Designing a minibinder against a DUF1801 protein

The target is a DUF1801 domain-containing protein from Chloroflexota.

Target sequence: MVRNGRGRAKSTGRAPDAEDAPTVDGVVDAMEPGRAEIVSRLREIALELEGTNERTVYDGFFREWTPAVYVGARQLFHVHNFRSGLRATVFVGVSSLEPVALHSDEVSPAVRENVAATSGRTMKQVKFPLDSVEDLEPLMELVRLKWLLEVD

Starting binder sequence: MERIKRLLTRYVRSLLRNGLPPEIIVSILKMQRRRLERRVRKLRGRGEDSSRPEGIIRIVRSLIRAVQAL

Folding the sequences together gives this model.
């Protein structure tokens, strides 16, 4: 039997209730060990930011409970565990966080280019592949700005 | 709170140095303030501690005034 940590006992076609959300630990423990190591390191770095908390968030399109970190009610990022690899997503508002990201000395040229190249009319879903621990720093450049400003 | 003030001041200074118009910086800071004010109201309505967002609001107001004075 293929193990599925998302609690798939019966499908009614409805989105699962929030009270059925798995723990972040449960989702991470089900990952391949190398991926679990990357996500565990990301959780350590992100949760050092004051006022943050973690939870899982359901993605209806991929039918996946994703690890996510918030500051209050503002999502900083979430992580998909795709067959092709881990991918983090940061929501970036075109009129708010984007101008800051494009003009901040704390954001590398590579991350500025990623933000600028992402499509979105009012909100961009900026994506960061996470193939190794070194890939966490580009993600965290943007996450720290979002944490500090608490805007999309 | 001193760390947050230092970081926000550094970011505002960087934005000015890199050519983001002051009126855009003020607009973003006002957006941040309004969202934090809403969070304070929600926390107070639930009887929860709101001291962190309240402190950040004070810093943001000070930065808005500083940028507007330029």
């Amino acid at each position: 039997m293929v193990r599925n940590g998302r609690g798939r006992a019966k499908s009614t076609g409805r989105a699962p209730d929030a009270e059925d959300a798995p723990t972040v630990d449960g989702v991470v423990d089900a990952m391949e060990p190398g991926r679990a190591e990357i996500v565990s390191r990301l959780r350590e770095i992100a949760l050092e930011l004051e006022g943050t908390n973690e939870r899982t968030v359901y993605d209806g399109f991929f039918r996946e409970w994703t690890p996510a970190v918030y500051v209050g009610a503002r999502q900083l990022f979430h992580v998909h565990n795709f067959r092709s690899g881990l991918r983090a997503t940061v929501f970036v508002g075109v009129s708010s966080l984007e101008p800051v990201a494009l003009h901040s000395d704390e954001v590398s040229p590579a991350v500025r280019e990623n933000v600028a190249a992402t499509s979105g009319r009012t909100m961009k879903q900026v994506k960061f592949p996470l193939d190794s621990v070194e890939d966490l720093e580009p993600l965290m450049e943007l996450v720290r700005l979002k944490w500090l400003l608490e805007v999309d | 709170m001193e760390r947050i003030k230092r970081l926000l001041t550094r970011y505002v200074r960087s934005l000015l140095r890199n050519g983001l118009p002051p009126e855009i910086i003020v607009s973003i800071l006002k957006m941040q303030r309004r969202r934090l004010e809403r969070r304070v109201r929600k926390l107070r309505g639930r009887g929860e501690d709101s001291s962190r967002p309240e402190g950040i609001i004070r810093i943001v107001r000070s930065l808005i005034r500083a940028v507007q004075a330029l």

All structures and outcomes here are computed predictions, and none has been confirmed by experiment.

What happens with arginine in place of Ile28, in the binder's second helix? The modelled interaction gets weaker. Isoleucine rests against the target's Ser96 and Val100, whereas the arginine candidate cannot be placed reliably on the target. A long, charged side chain probably suits the nonpolar valine poorly. The starting design stays.

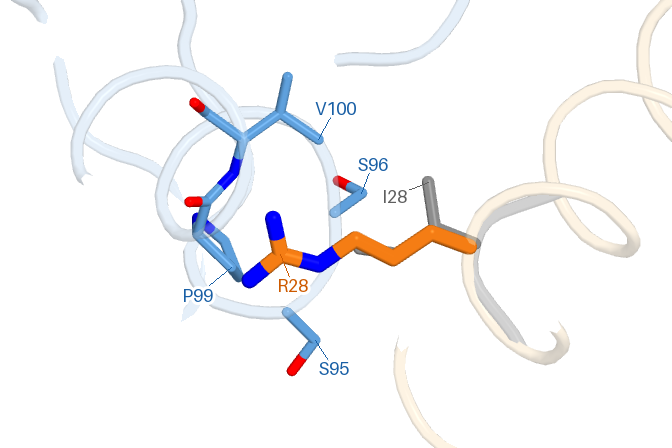
Arginine (orange) in place of Ile28 (gray), overlaid on the earlier pose, with target Ser96, Pro99 and Val100 in blue. Only one of the repeated predictions is pictured each time, with dashes for its possible hydrogen bonds; some don't hold up in repeat predictions, and the text doesn't count them.

How does the binder fare with tyrosine in place of Leu20, in a loop, and methionine in place of Arg52, in the third helix? Its modelled interaction is much weaker. Leu20 touches target His103, while Arg52 hydrogen bonds to the backbone of target Glu50 and pairs with Glu150. Methionine cannot reproduce those polar links, but the new pose is uncertain and either edit could be responsible.

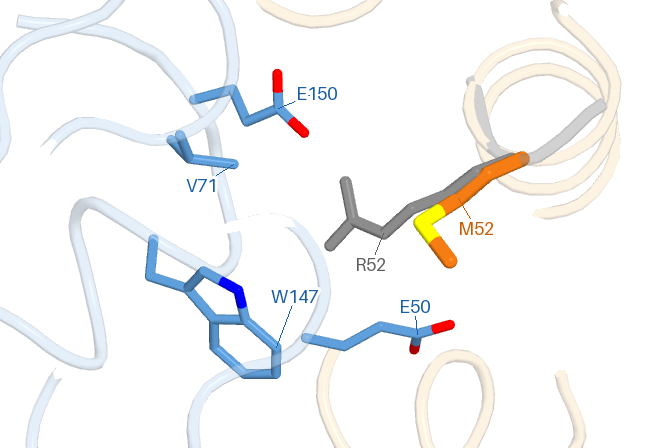
Methionine in place of Arg52, overlaid on the earlier pose, with target Glu50 and Glu150.

What about isoleucine in place of Tyr11, in the first helix, with phenylalanine in place of Leu20? The pair greatly weakens the modelled interaction. Tyr11 lies against target Glu106, Leu145 and Leu148. Isoleucine branches close to the backbone and phenylalanine adds bulk beside target His103, so either might fit badly, though no dependable pose emerges to show how.

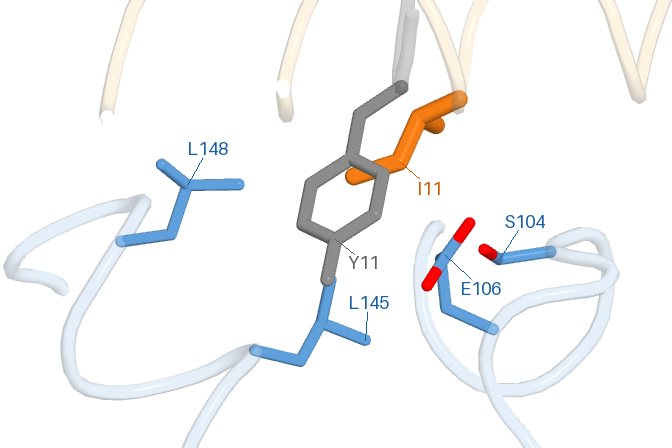
Isoleucine in place of Tyr11, with target Glu106, Leu145 and Leu148.

Does the second helix benefit from tyrosine in place of Arg35 and leucine in place of Arg39? No, the modelled interaction becomes far weaker. Arg35 touches target Val151 and the like-charged Arg74, and Arg39 meets target Gly72 and forms a salt bridge with Glu150. Any relief of repulsion may be outweighed by losing positive charge near that acid, but this candidate's placement is unresolved.

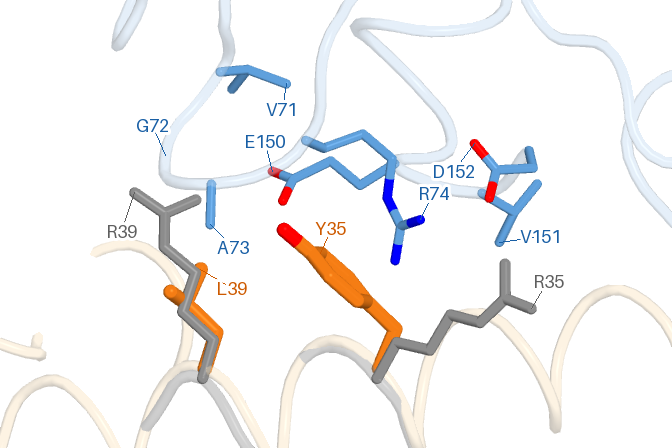
Tyrosine in place of Arg35 and leucine in place of Arg39, overlaid on the earlier pose, with target Gly72, Arg74, Glu150 and Val151.

What follows from isoleucine in place of Met31, also in the second helix, and glutamine in place of Arg39? A much weaker modelled interaction results, with no trustworthy pose. Flexible Met31 reaches target Ser96 and Val151, which the shorter isoleucine may not manage, and neutral glutamine cannot keep the salt bridge to target Glu150. The two effects cannot be separated.

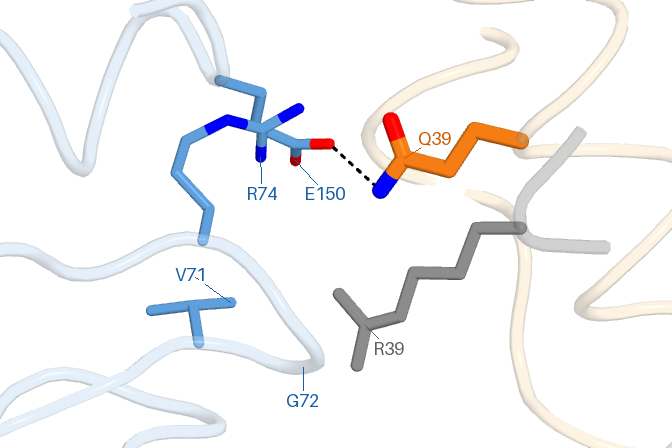
Glutamine in place of Arg39, with target Gly72, Arg74 and Glu150.

How do glutamine in place of Leu20 and histidine in place of Arg39 compare with the starting design? They weaken the modelled interaction. A polar side chain replaces the leucine beside target His103, and a shorter, mostly neutral one replaces the partner of target Glu150. Either could be costly, although the new contacts are unknown.

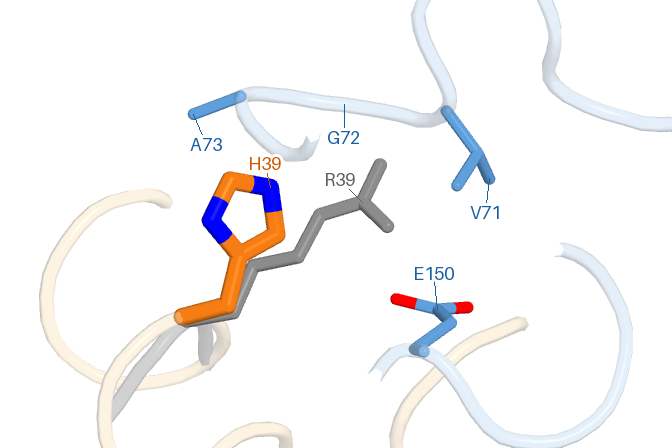
Histidine in place of Arg39, overlaid on the earlier pose, with target Gly72 and Glu150.

What if the binder carries tyrosine in place of Asn18, at the end of the first helix, and phenylalanine in place of Arg35? The modelled interaction weakens sharply. The small amide of Asn18 hydrogen bonds to target Asp105 and the backbone of His103, an arrangement tyrosine is unlikely to copy. The ring at binder position 35 may contribute too, and the pose is too uncertain to tell.

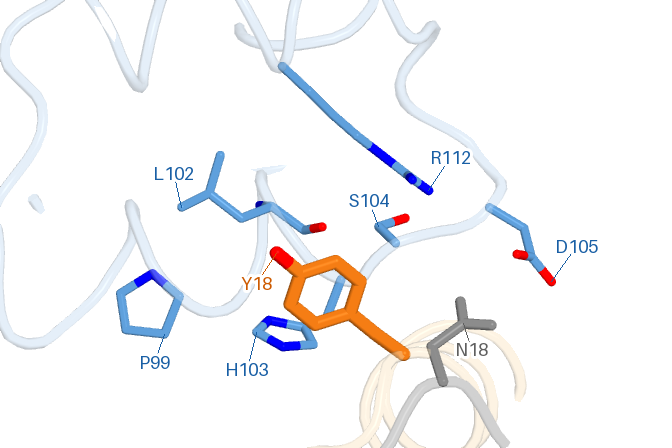
Tyrosine in place of Asn18, overlaid on the earlier pose, with target His103 and Asp105.

Is anything gained by serine in place of Leu20 and leucine in place of Met31? No, this candidate has a weaker modelled interaction and no settled position on the target. Serine offers less surface to target His103, and leucine may not span target Ser96 and Val151 as methionine does.

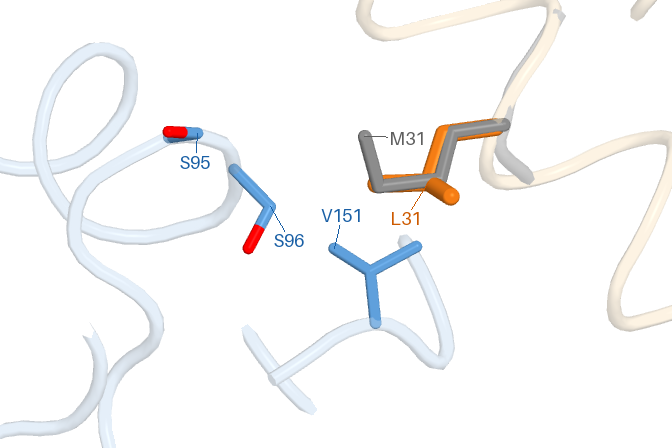
Leucine in place of Met31, overlaid on the earlier pose, with target Ser96 and Val151.

What does leucine in place of Gly19, in the binder's loop, do? It makes the modelled interaction much weaker. Glycine only grazes target His103 and the new pose is unreliable, so contacts do not explain the loss. Glycine allows backbone angles that leucine disfavors, and the turn between the helices may need them.

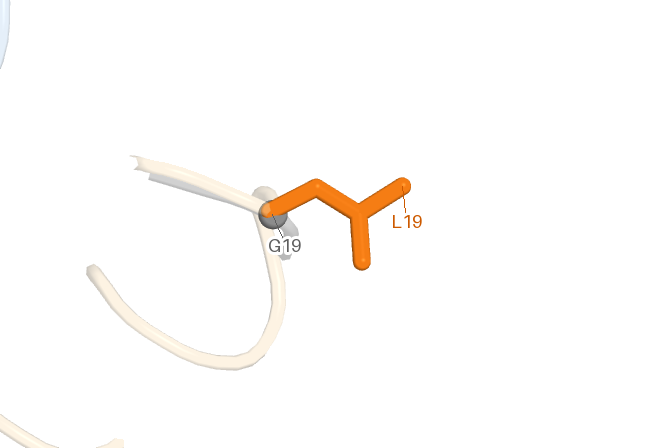
Leucine in place of Gly19, overlaid on the earlier pose, with no target residue near enough to draw.

What comes of valine in place of Ile28 together with alanine in place of Arg58, in the third helix? The modelled interaction gets much stronger, and this becomes the best design so far. Valine keeps the contacts with target Ser96 and Val100, while binder position 58 has no lasting target contact before or after.

Elsewhere, binder Ile4 moves from target Leu148 to Val151, and binder Ile24 reaches target Pro99. Binder Arg35 trades target Val151 for a hydrogen bond to the Leu149 backbone, and binder Arg39 loses its bridge to target Glu150. The smaller valine may let the helices settle differently, but neither edit can be credited alone. Both are carried forward.

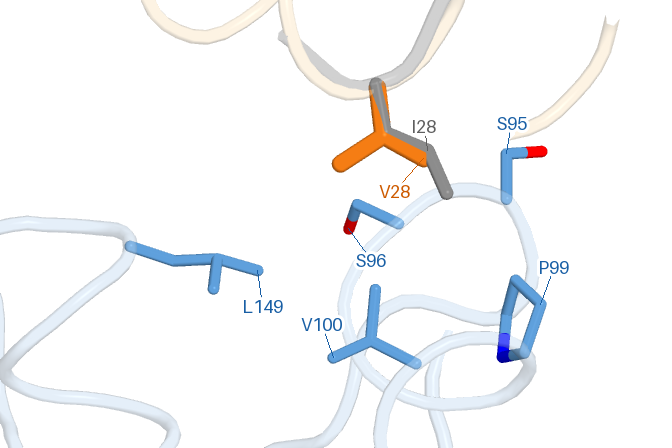
Valine in place of Ile28, with target Ser96, Pro99, Val100 and Leu149.

How does this design respond to isoleucine in place of Leu7, in the first helix? Its modelled interaction is far weaker, so leucine stays. Leu7 touches target Trp147 and Leu148, but isoleucine reaches only Leu148. Binder Ile4 also loses target Val151, and binder Ser14 loses its hydrogen bonds to target Asp105. Since leucine and isoleucine are isomers, shape is the likely cause.

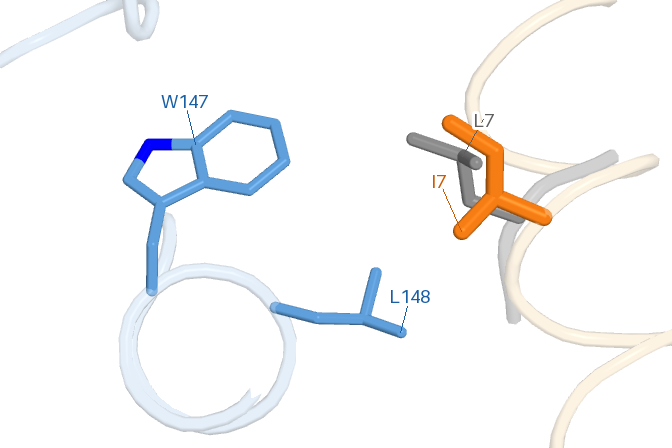
Isoleucine in place of Leu7, with target Trp147 and Leu148.

What is the effect of methionine in place of Gln32 and glutamate in place of Arg38, both in the second helix? The modelled interaction weakens greatly. Methionine still touches target Leu149 but lacks glutamine's hydrogen bonds to the backbone of Leu148 and Leu149. Binder position 38 makes no steady contact in either form. In the binder's first helix, Ile4 loses target Val151, Leu7 loses target Trp147, and Tyr11 shifts from target Val100 to Glu106. The missing hydrogen bonds are a plausible cause, though the charge reversal may also matter.

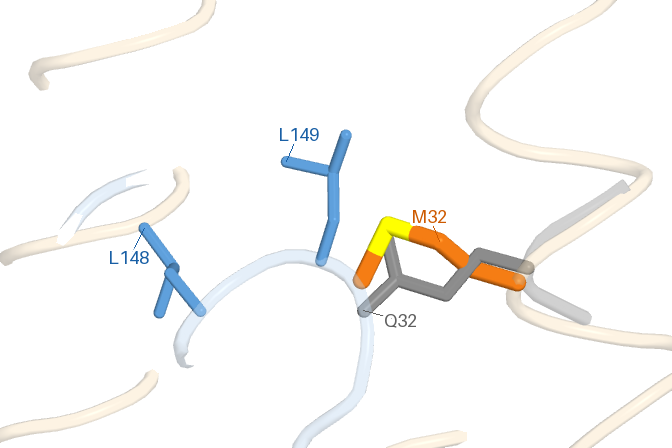
Methionine in place of Gln32, with target Leu148 and Leu149.

What about phenylalanine in place of Leu20 with isoleucine in place of Pro53, in the third helix? The result is a much weaker modelled interaction and an uncertain pose. In the best design so far, Leu20 sits against target Pro99 and His103, and Pro53 just brushes target Asp152. The ring may be too bulky, or removing proline may reshape the helix.

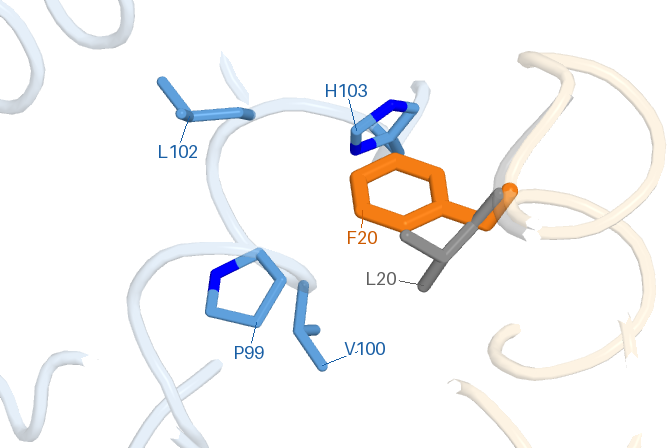
Phenylalanine in place of Leu20, overlaid on the earlier pose, with target Pro99 and His103.

Do aspartate in place of Gly19 and tyrosine in place of Arg39 help? They leave the modelled interaction far weaker. Aspartate skims target His103 as glycine does, but tyrosine gives up the salt bridge that Arg39 now makes with target Asp152. Binder Ile4, Arg35 and Arg52 also lose contacts with target Val151, Glu150 and Asp152, respectively. Lost charge pairing could explain this, as could strain in the binder's loop.

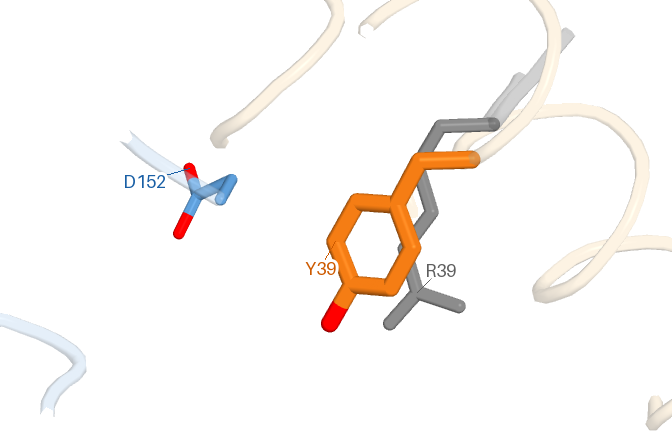
Tyrosine in place of Arg39, with target Asp152.

How does a candidate fare with methionine in place of Leu8, in the first helix, and lysine in place of Arg39? The modelled interaction grows stronger, and both edits are kept. Lysine preserves the salt bridge with target Asp152, while methionine touches target Leu148 more lightly than leucine does. Binder Leu15 gains target Ser104, and binder Val28 gains target Leu149. The benefit may come from this wider adjustment, which cannot be assigned to either edit.

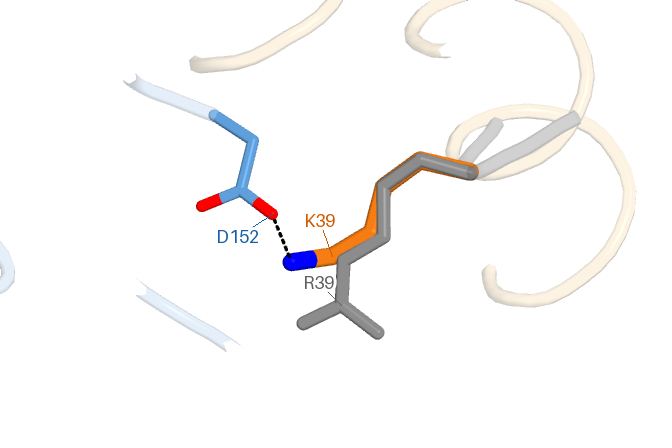
Lysine in place of Arg39, with target Asp152.

What happens with leucine in place of Tyr11? This edit strengthens the modelled interaction and joins the best design so far. Leucine retains tyrosine's contacts with target Val100, Leu145 and Leu148, though not Leu149. Binder Met8 now settles against target Leu148, while binder Ser14 loses its hydrogen bonds to target Asp105. A better fit in this nonpolar patch seems to outweigh those losses. The earlier isoleucine came with a loop edit on a different design, so it offers no clean comparison.

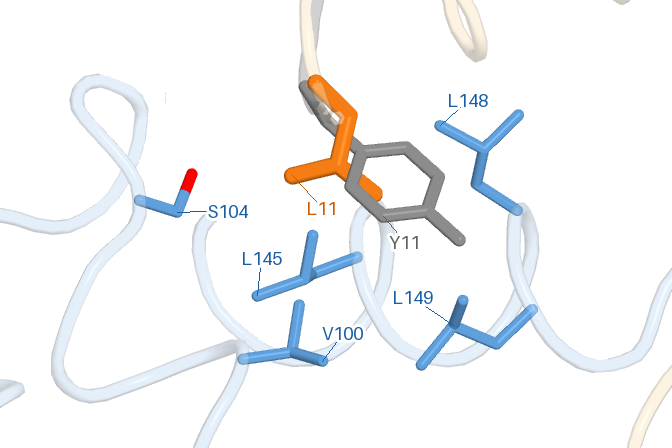
Leucine in place of Tyr11, with target Val100, Leu145, Leu148 and Leu149.

What does asparagine in place of Arg17, in the first helix, do? The modelled interaction stays about the same, and the edit is not kept. Arginine's salt bridge with target Asp105 disappears, and asparagine finds no regular partner. The bridge apparently adds little, as is common for charge pairs exposed to water.

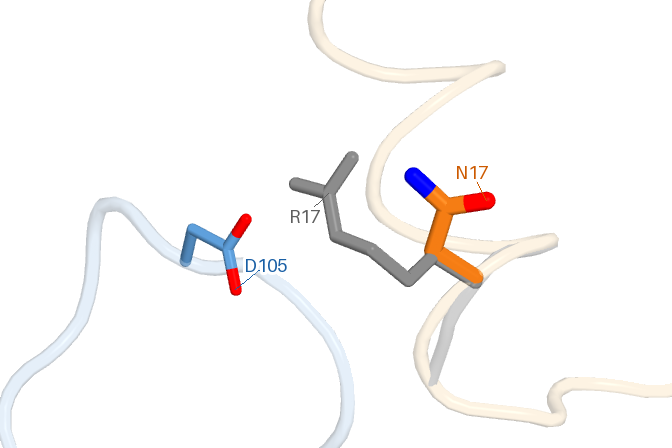
Asparagine in place of Arg17, with target Asp105.

And asparagine in place of Leu20? The modelled interaction becomes much weaker, so leucine remains. Asparagine still meets target His103 but loses Pro99. This single edit suggests that the loop needs a nonpolar side chain able to cover the target's proline ring.

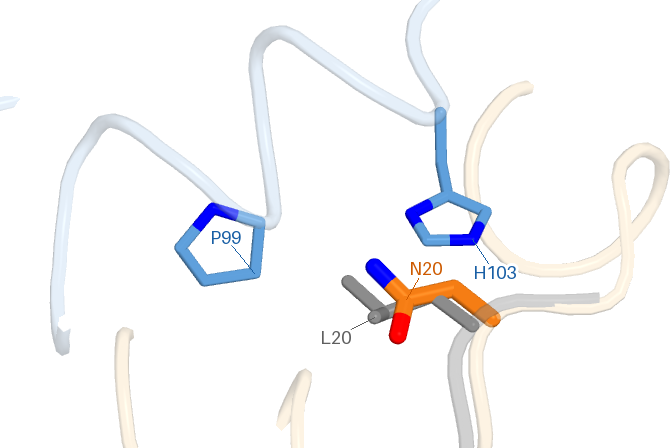
Asparagine in place of Leu20, with target Pro99 and His103.

What follows from leucine in place of Gln32 and tryptophan in place of Ile56, in the third helix? Together they make the modelled interaction far weaker. Leucine touches target Leu149 but loses the backbone hydrogen bonds. Tryptophan lies against target Leu148 and Val151, where isoleucine meets Val151 and Asp152. Binder Leu36 and Lys39 both lose target Asp152, and binder Ile4 moves from target Val151 to Trp147. Lost hydrogen bonding and added bulk could each be to blame.

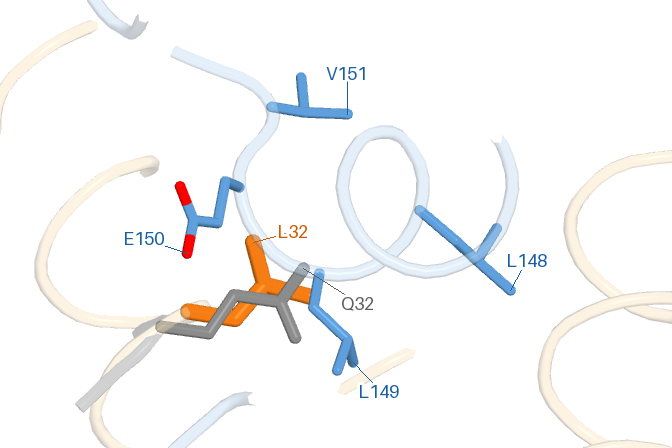
Leucine in place of Gln32, with target Leu148 and Leu149.

The best design overall has methionine in place of Leu8, leucine in place of Tyr11, valine in place of Ile28, lysine in place of Arg39 and alanine in place of Arg58. Its modelled interaction is much stronger than the starting design's, and its interface is predicted with confidence.

Final binder sequence: MERIKRLMTRLVRSLLRNGLPPEIIVSVLKMQRRRLERKVRKLRGRGEDSSRPEGIIAIVRSLIRAVQAL

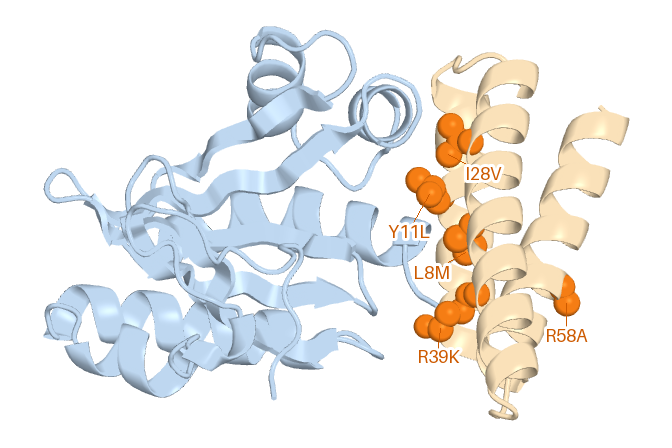
The whole final complex, with the target pale blue, the binder pale orange and the side chains that differ from the start as orange spheres.

Against this target, the predictions favor nonpolar side chains of modest size and particular shape. Leucine suits binder position 7, against target Trp147 and Leu148, position 11, against target Val100, Leu145 and Leu148, and position 20, against target Pro99 and His103. Valine fits binder position 28, beside target Ser96, Val100 and Leu149, although its gain is shared with another edit.

They also favor amides at binder positions 18 and 32, which hydrogen bond to the target backbone at His103 and at Leu148 and Leu149, respectively. Positive side chains are preferred at binder positions 35, 39 and 52, near target Glu150, Asp152 and Glu50. These polar preferences rest on paired edits and are less certain, while the salt bridge from binder Arg17 appears dispensable.

On the binder, the predictions argue against isoleucine at position 7, arginine at 28, polar or aromatic residues at 20, and replacing Gly19. More tentatively, they disfavor nonpolar residues at 32, uncharged ones at 39 and tryptophan at 56.